Q: What is the target, and where does the binder sit?

A: The target is MutT from Pseudomonadota, an 8-oxo-dGTP pyrophosphatase of the NUDIX family. A 70-residue minibinder is modelled against a site where loops, strands and a helix present both charged and nonpolar side chains. All structures and outcomes here are computed predictions, not measurements.

Q: Here is the target sequence: MLPNKACVVLLDDARRLLLFRHPRGDVQLVKGTIEADEAPDHAALRELKEESGITPARVLRDLGCWNAGHRDQVWSFHLCATDLALPEQWSHQTEDDNGHVFAFFWAPLDDLPFDECHPLFRRALSYVLEALDKPAP

And the starting binder, our first parent: QMTLEELERELERRFGNPPDITTREEATAFYREFAQFVRERRANFTKAMKEAVREMMDFLFDQHGGLLEF

Predicted complex (target, then binder):
Amino acid sequence: MLPNKACVVLLDDARRLLLFRHPRGDVQLVKGTIEADEAPDHAALRELKEESGITPARVLRDLGCWNAGHRDQVWSFHLCATDLALPEQWSHQTEDDNGHVFAFFWAPLDDLPFDECHPLFRRALSYVLEALDKPAP
Amino acid sequence: QMTLEELERELERRFGNPPDITTREEATAFYREFAQFVRERRANFTKAMKEAVREMMDFLFDQHGGLLEF
């Protein structure tokens, strides 16, 4: 199945996951549309930079594709890493017309904030946990 | 400290009988109110309370289906 969205799974050294709170209030993973002729891993790093300001970063592993069951979306998940020293939390204003300020924070994998996620992102986080438990091919 | 029963009652009182929501703007406003309610209180939630919040969220989003975009 061909993905049309790239999703970032960024873990720190303590295996905490990068998440953000959308201005609406729900918690999400960094995700965005894969552009025409763009490789999914390139899209993941581009969206990470655009939504969070994090650059440079690299993709460590492809975690697979997932049919989101939402608006014909197929998400590819990319385990990413950065050598940057990042704060415990920060806000980033996206380049799109100052409409969105995303509030970034870290969540331990054994204490993800499912109660703050839309059901779509609860299913996505469950997929990520399963993919991270599998040995690399 | 709020008990699970008190939380469930408050969730039902505030969100259990939503108005007719037919636009993305209405759905966004309603979700924002729900998310704010959770954010203000979640520091004291037990696991069971978090589960009750997830169940209410599922109920509300089933009624408003495709109005939000991600």

What do the binder replacements Y31R in helix 2 and R54W in helix 3 do together?

A: The mutant ranks far lower. In the parent, Y31 lies against target R24 and D26, and R54 against target F114, D115 and R122. Arginine at 31 may repel target R24, but the mutant cannot be placed reliably, and neither replacement can be blamed alone.

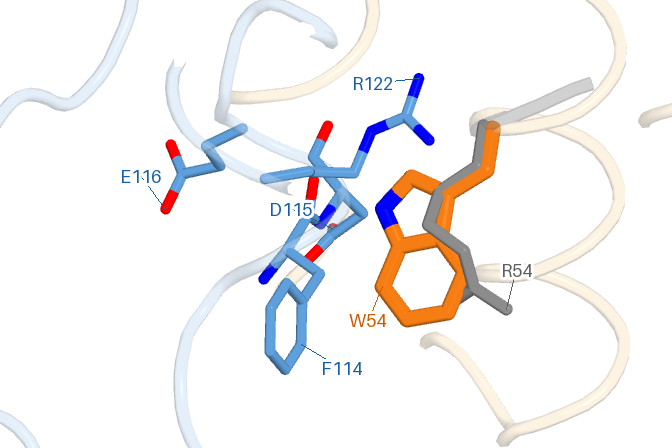
R54W, overlaid on the parent's pose near target F114, D115 and R122, with the old side chain gray, the new one orange and target residues blue. These views use one predicted model apiece and draw its polar contacts as dashes; only those that persist from model to model count as bonds in the text.

Q: What about R32Y, in helix 2?

A: Predicted binding is reduced. R32 only grazes target P23 and R24, and the tyrosine mutant has no dependable pose. Such light contacts do not explain the loss.

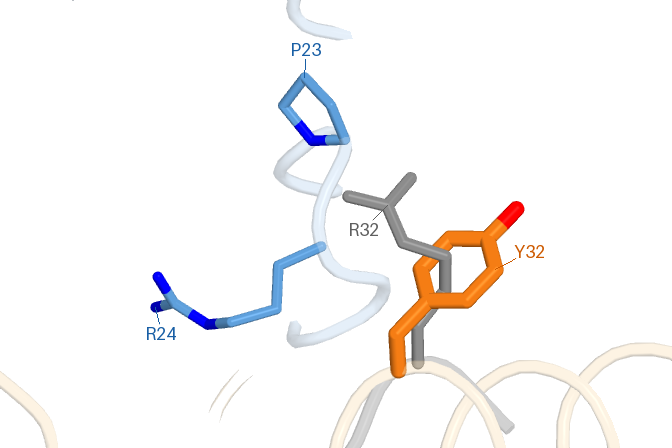
R32Y beside target P23 and R24.

Q: And the neighboring replacements Y31R and R32S?

A: They bring a large predicted loss. The ring resting on target R24 and D26 is removed, along with the arginine brushing P23 and R24, and the binder's placement becomes uncertain. Both mutants containing Y31R fare badly, which suggests that the tyrosine matters, though neither isolates it.

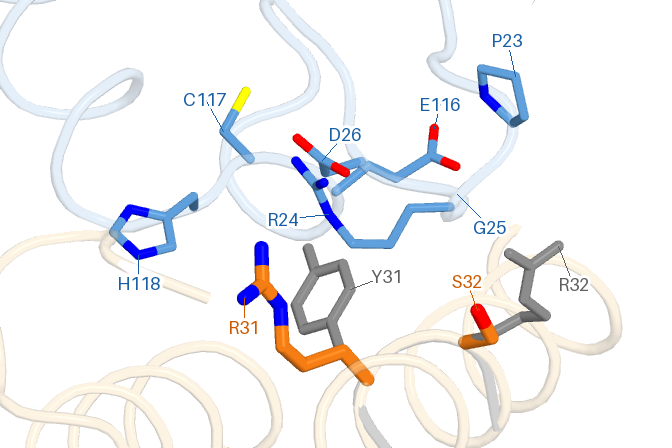
Y31R and R32S, overlaid on the parent's pose near target P23, R24 and D26.

Q: How does K50N, in helix 3, fare?

A: The calculation strongly disfavors it. K50 lies against target D115, whereas no trustworthy arrangement emerges with asparagine. A long, positive side chain probably suits this acidic spot better than a short, neutral one.

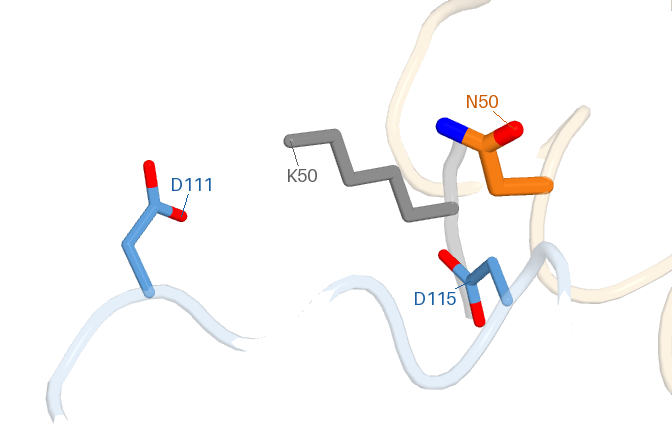
K50N near target D111 and D115.

Q: What happens with R42L and E69D, both in loops?

A: Predicted binding is greatly reduced. R42 forms salt bridges with target D115 and E116, and E69 leans on target R71. Leucine cannot pair with acids, and aspartate has less reach than glutamate. Either could contribute, but the new contacts are too uncertain to read.

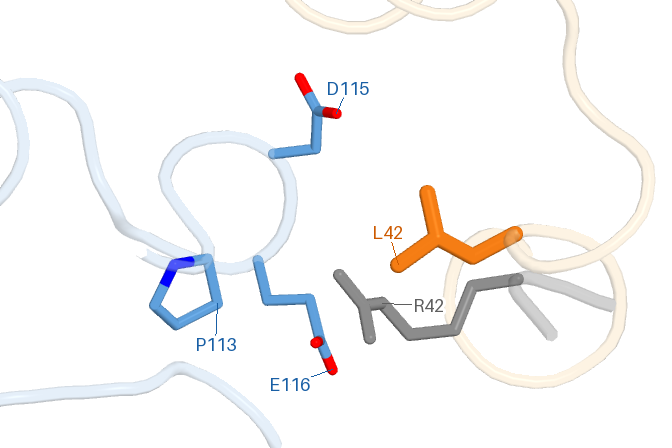
R42L near target P113, D115 and E116.

Q: And F61L in helix 3, with E69Y?

A: This mutant ranks far below the parent. F61 meets target H118 and P119, where leucine may be a poor substitute for a flat ring. E69Y also removes a negative charge beside target R71. With two replacements and no reliable pose, the cause remains open.

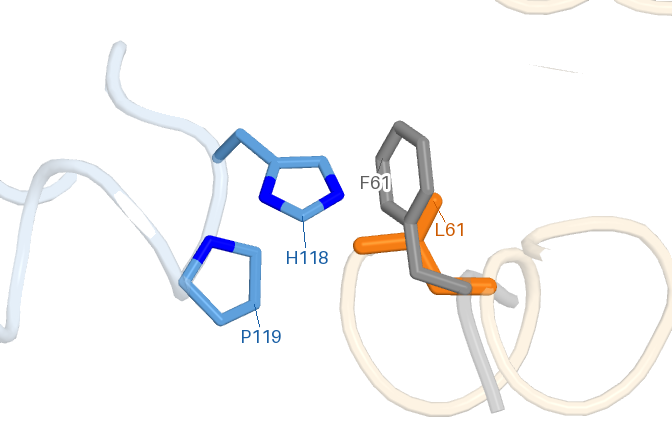
F61L beside target H118 and P119.

Q: What does A35N do in helix 2?

A: It gives a predicted gain and becomes the parent. Alanine touches only target G25. Asparagine keeps that contact, reaches D26 and hydrogen bonds to the backbone of target R24, although binder Y31 loses its contact with D26. A small amide seems well matched to this stretch of target backbone.

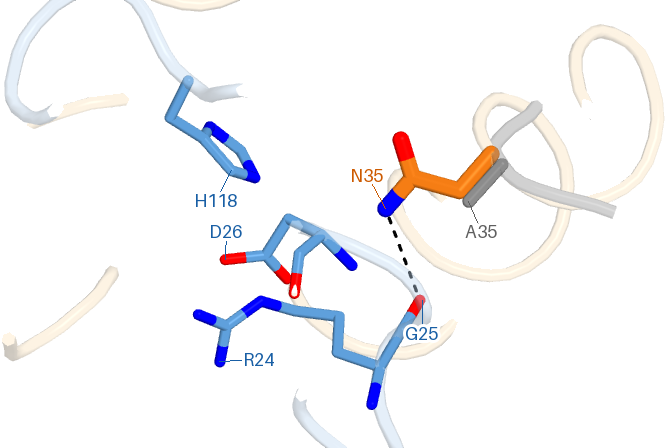
A35N among target R24, G25 and D26.

Q: On that parent, what comes of R32K with R54I?

A: Predicted binding is greatly improved, and both are carried forward. K32 settles against target R24, which the arginine only skims. I54 keeps the old contacts with target F114, D115 and R122, and binder F61 regains contact with H118. Isoleucine plausibly supplies packing without putting a positive charge near R122, but its share of the gain cannot be separated from lysine's.

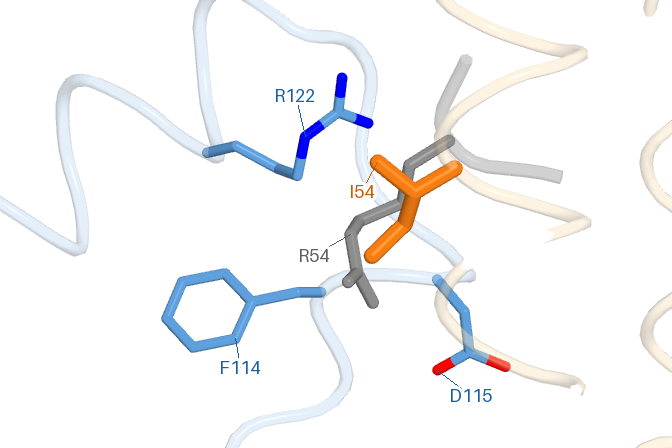
R54I against target F114, D115 and R122.

Q: What about R42P?

A: It is predicted to destabilize the complex severely. The salt bridges to target D115 and E116 disappear, and proline makes no lasting contact with the target. Losing the charge pairing is the likely cause, and proline may also constrain the loop.

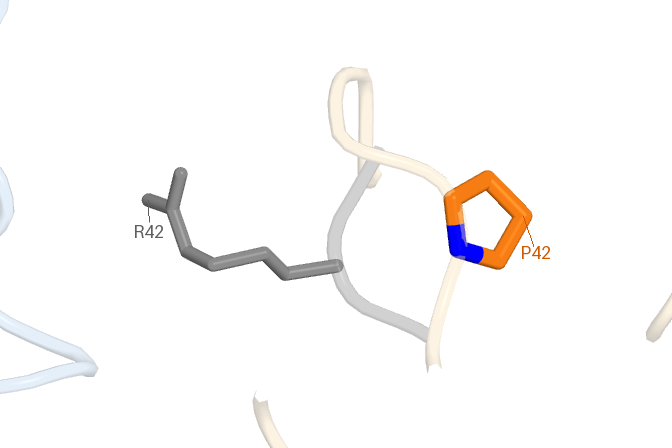
R42P, with the parent overlaid on the new pose and no target residue near enough to draw.

Q: And R42Y at the same position?

A: That also ranks far lower. Tyrosine touches target D115 and E116 and hydrogen bonds to D115, but apparently this cannot replace the salt bridges. Elsewhere, binder L68 gains a backbone hydrogen bond to target H70, while I54 loses target F114 and R122, and M57 loses C117.

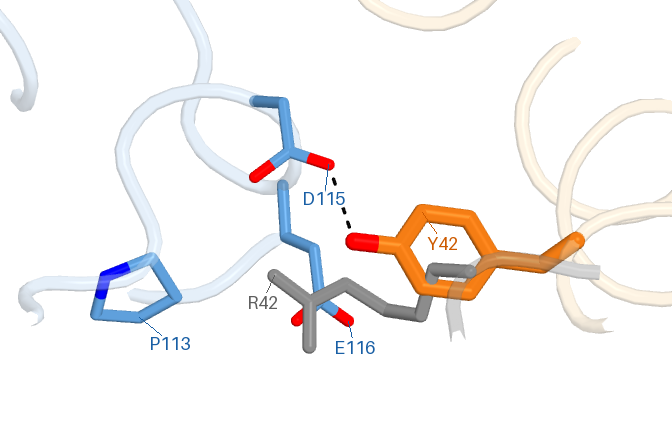
R42Y beside target P113, D115 and E116.

Q: How do K32E and R42G compare with the parent?

A: They give a predicted loss. E32 lies against target R24 as lysine does, while glycine gives up the contacts with D115 and E116. The loss is milder than with proline or tyrosine at 42. An acid near target R24 might compensate, but K32E is not tested alone.

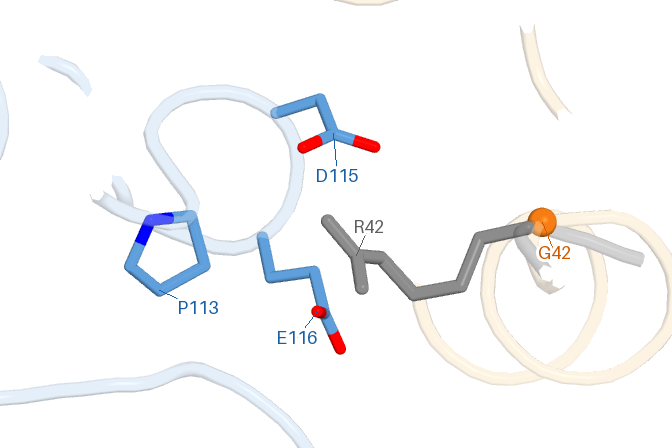
R42G near target P113, D115 and E116.

Q: What about R39G in helix 2, with R42H?

A: The pair is strongly disfavored by the calculation. R39 rests against target R21 despite their like charges, whereas G39 merely brushes E116. H42 hydrogen bonds to target D115 and E116 in place of the salt bridges. Histidine is shorter and mostly neutral, again pointing to charge and reach, though glycine could also weaken the helix.

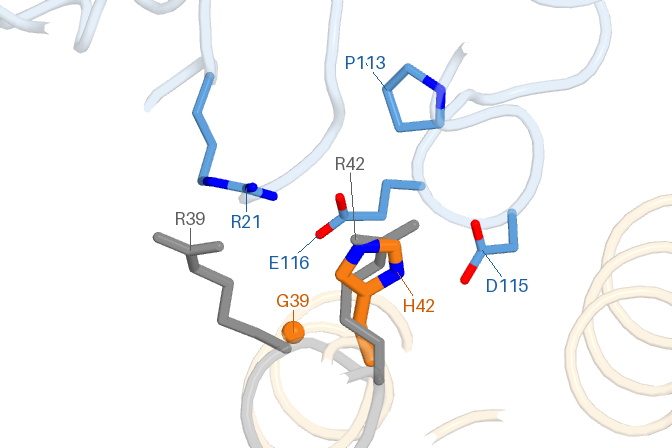
R42H and R39G with target R21, D115 and E116.

Q: What follows from N35D and F61E?

A: A large predicted loss. D35 loses asparagine's hydrogen bond to the target R24 backbone and puts a negative charge near target D26. E61 still touches target P119 and hydrogen bonds to H118, but the aromatic packing is gone. Repulsion and the missing ring are both plausible causes.

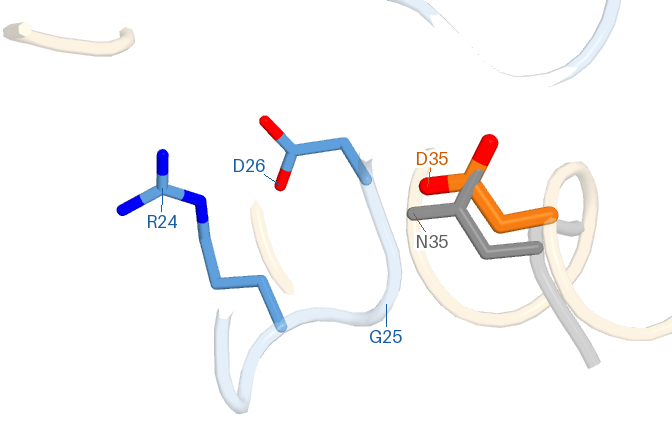
N35D near target R24, G25 and D26.

Q: And N35H with F70H, at the binder's C terminus?

A: Predicted binding is essentially unchanged, so the parent stays. H35 touches target G25 and D26 without the backbone hydrogen bond. F70 contacts target R24, H118, L120 and F121, with a backbone hydrogen bond to Q73, whereas histidine there only grazes H22, Q28 and K31. Binder M57 also loses target C117. New contacts may offset all this: binder D58 forms a salt bridge with target R123, F61 reaches L120, and L68 meets R24.

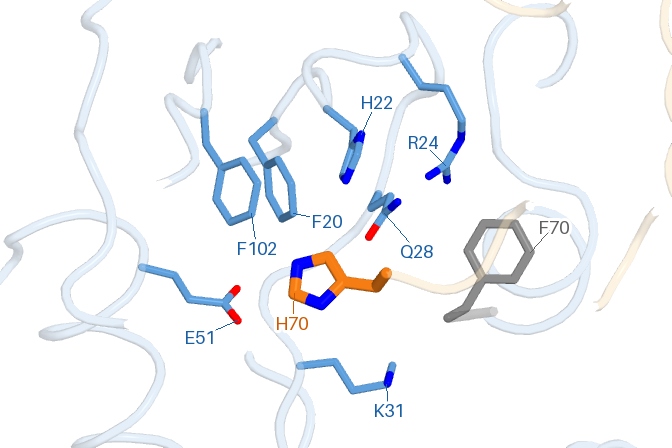
F70H among target H22, R24, Q28 and K31.

Q: What happens with K32Q and, in helix 3, M57W?

A: The mutant ranks higher and becomes the parent. Q32 stays against target R24. W57 keeps methionine's contacts with target C117, H118 and P119, adds D26 and hydrogen bonds to the D115 backbone. Binder N35 gains a hydrogen bond to D26, L68 meets target R24, and F70 trades that residue for Q28. Tryptophan's broad ring and NH donor offer a likely explanation, although K32Q may contribute.

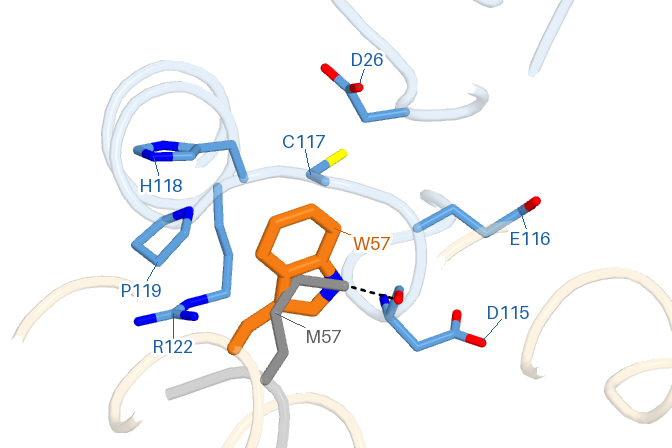
M57W among target D26, D115, C117, H118 and P119.

Q: How about V53N in helix 3, with F70R?

A: Predicted binding is sharply reduced. N53 exchanges valine's packing against target D115 for a hydrogen bond to its backbone. R70 leaves target H118, L120 and F121 for F20 and K31, forming a salt bridge with E51 but sitting near K31's positive charge. Binder N35 loses target D26, and I54 loses F114. The new polar bonds apparently do not repay the lost packing.

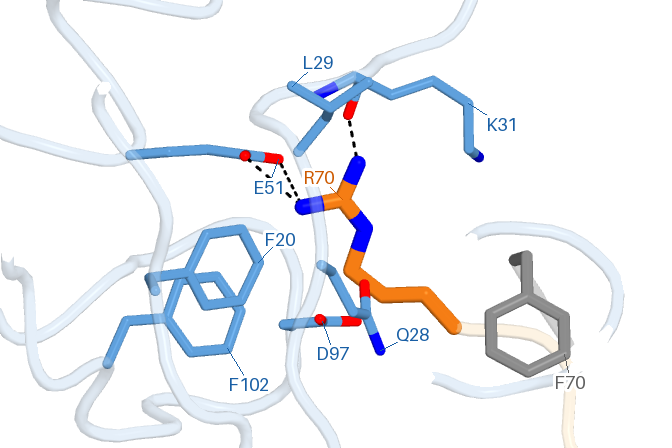
R70 replacing F70 (F70R) near target F20, Q28, K31 and E51.

Q: What do R39G and W57M do together?

A: They are predicted to destabilize the complex. Glycine drops the contact with target R21. Methionine retains target H118 and P119 but loses D26, C117 and the D115 backbone bond. Other contacts shift: binder Y31 gains target H118, for example, while N35 loses its hydrogen bond to D26. This fits a useful role for tryptophan without isolating it.

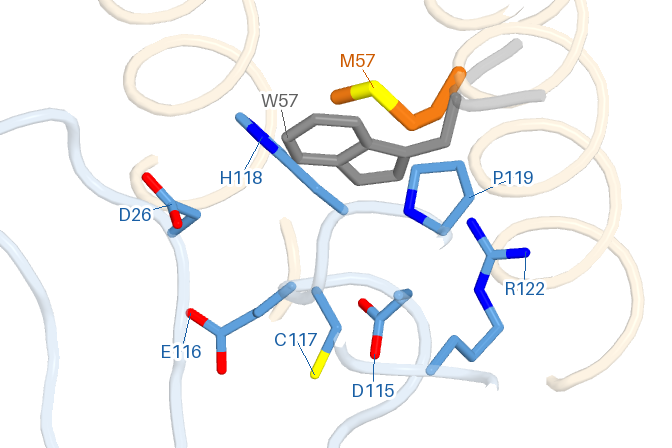
W57M among target D26, D115, C117, H118 and P119.

Q: And the loop replacements R42W and G65I?

A: They rank far lower. Tryptophan cannot reproduce R42's salt bridges to target D115 and E116. G65 only brushes target H70, but a branched side chain there might restrict the loop. The mutant's placement is unreliable, so both explanations are tentative.

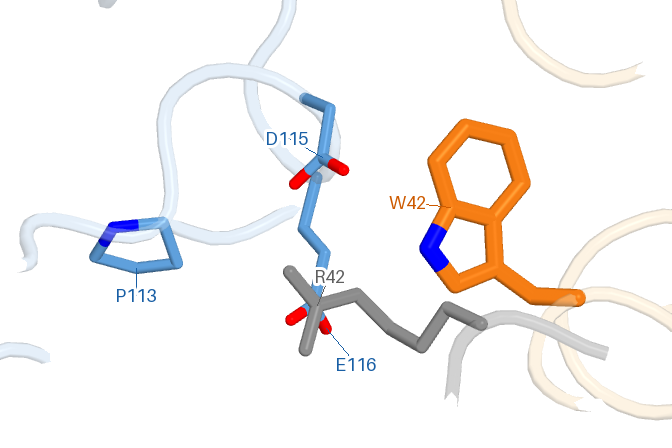
R42W near target P113, D115 and E116.

Q: What about R24I, in the binder's own helix 2, with I54L?

A: The result is a large predicted loss. Binder R24 sits near the like charge of target R71, while I24 makes no persistent contact. L54 touches target F114, D115 and R122 just as isoleucine does. Binder W57 gains a hydrogen bond to the C117 backbone, and N35 loses its bond to D26. These modest shifts do not account for so large a drop.

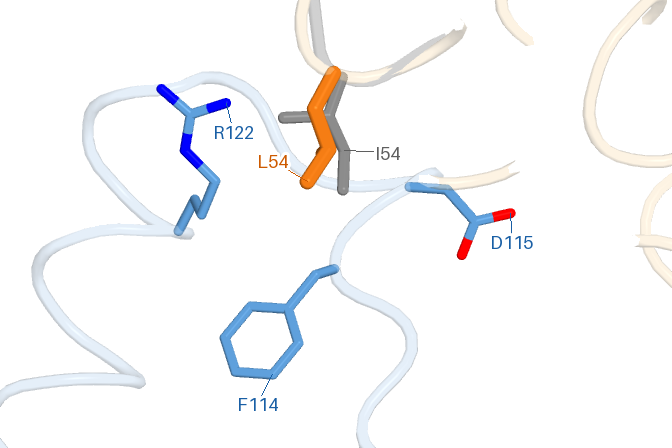
I54L against target F114, D115 and R122.

Q: Which design ranks highest overall?

A: The one carrying R32Q, A35N, R54I and M57W, which ranks far above the start and has a confidently predicted interface.

Its sequence is: QMTLEELERELERRFGNPPDITTREEATAFYQEFNQFVRERRANFTKAMKEAVIEMWDFLFDQHGGLLEF

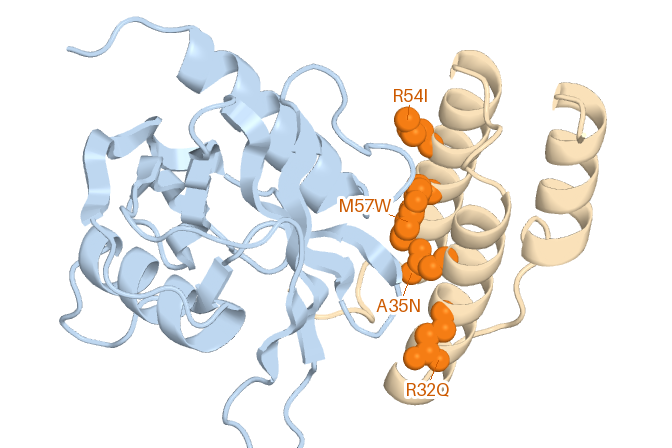
The whole final complex, with the target pale blue, the binder pale orange and side chains that differ from the start as orange spheres.

Q: So what does this target want from a binder?

A: The predictions favor long, positive side chains facing the target's acidic loop: binder R42 at D115 and E116, and K50 at D115. At binder 35 they favor asparagine, which hydrogen bonds to the target R24 backbone. Single replacements support these preferences.

Paired replacements suggest the rest: isoleucine at 54 against target F114 and R122, tryptophan at 57 spanning D26 and C117 to P119, and retention of binder Y31, V53 and F61 for packing. Binder F70 meets target H118, L120 and F121, though histidine there is tolerated alongside N35H.

The predictions disfavor every tested replacement of R42, even those that hydrogen bond, as well as tyrosine at 32. They also disfavor mutants with arginine at 31 or 70, acids at 35 and 61, or glycine at 39, although each of those comes with another replacement.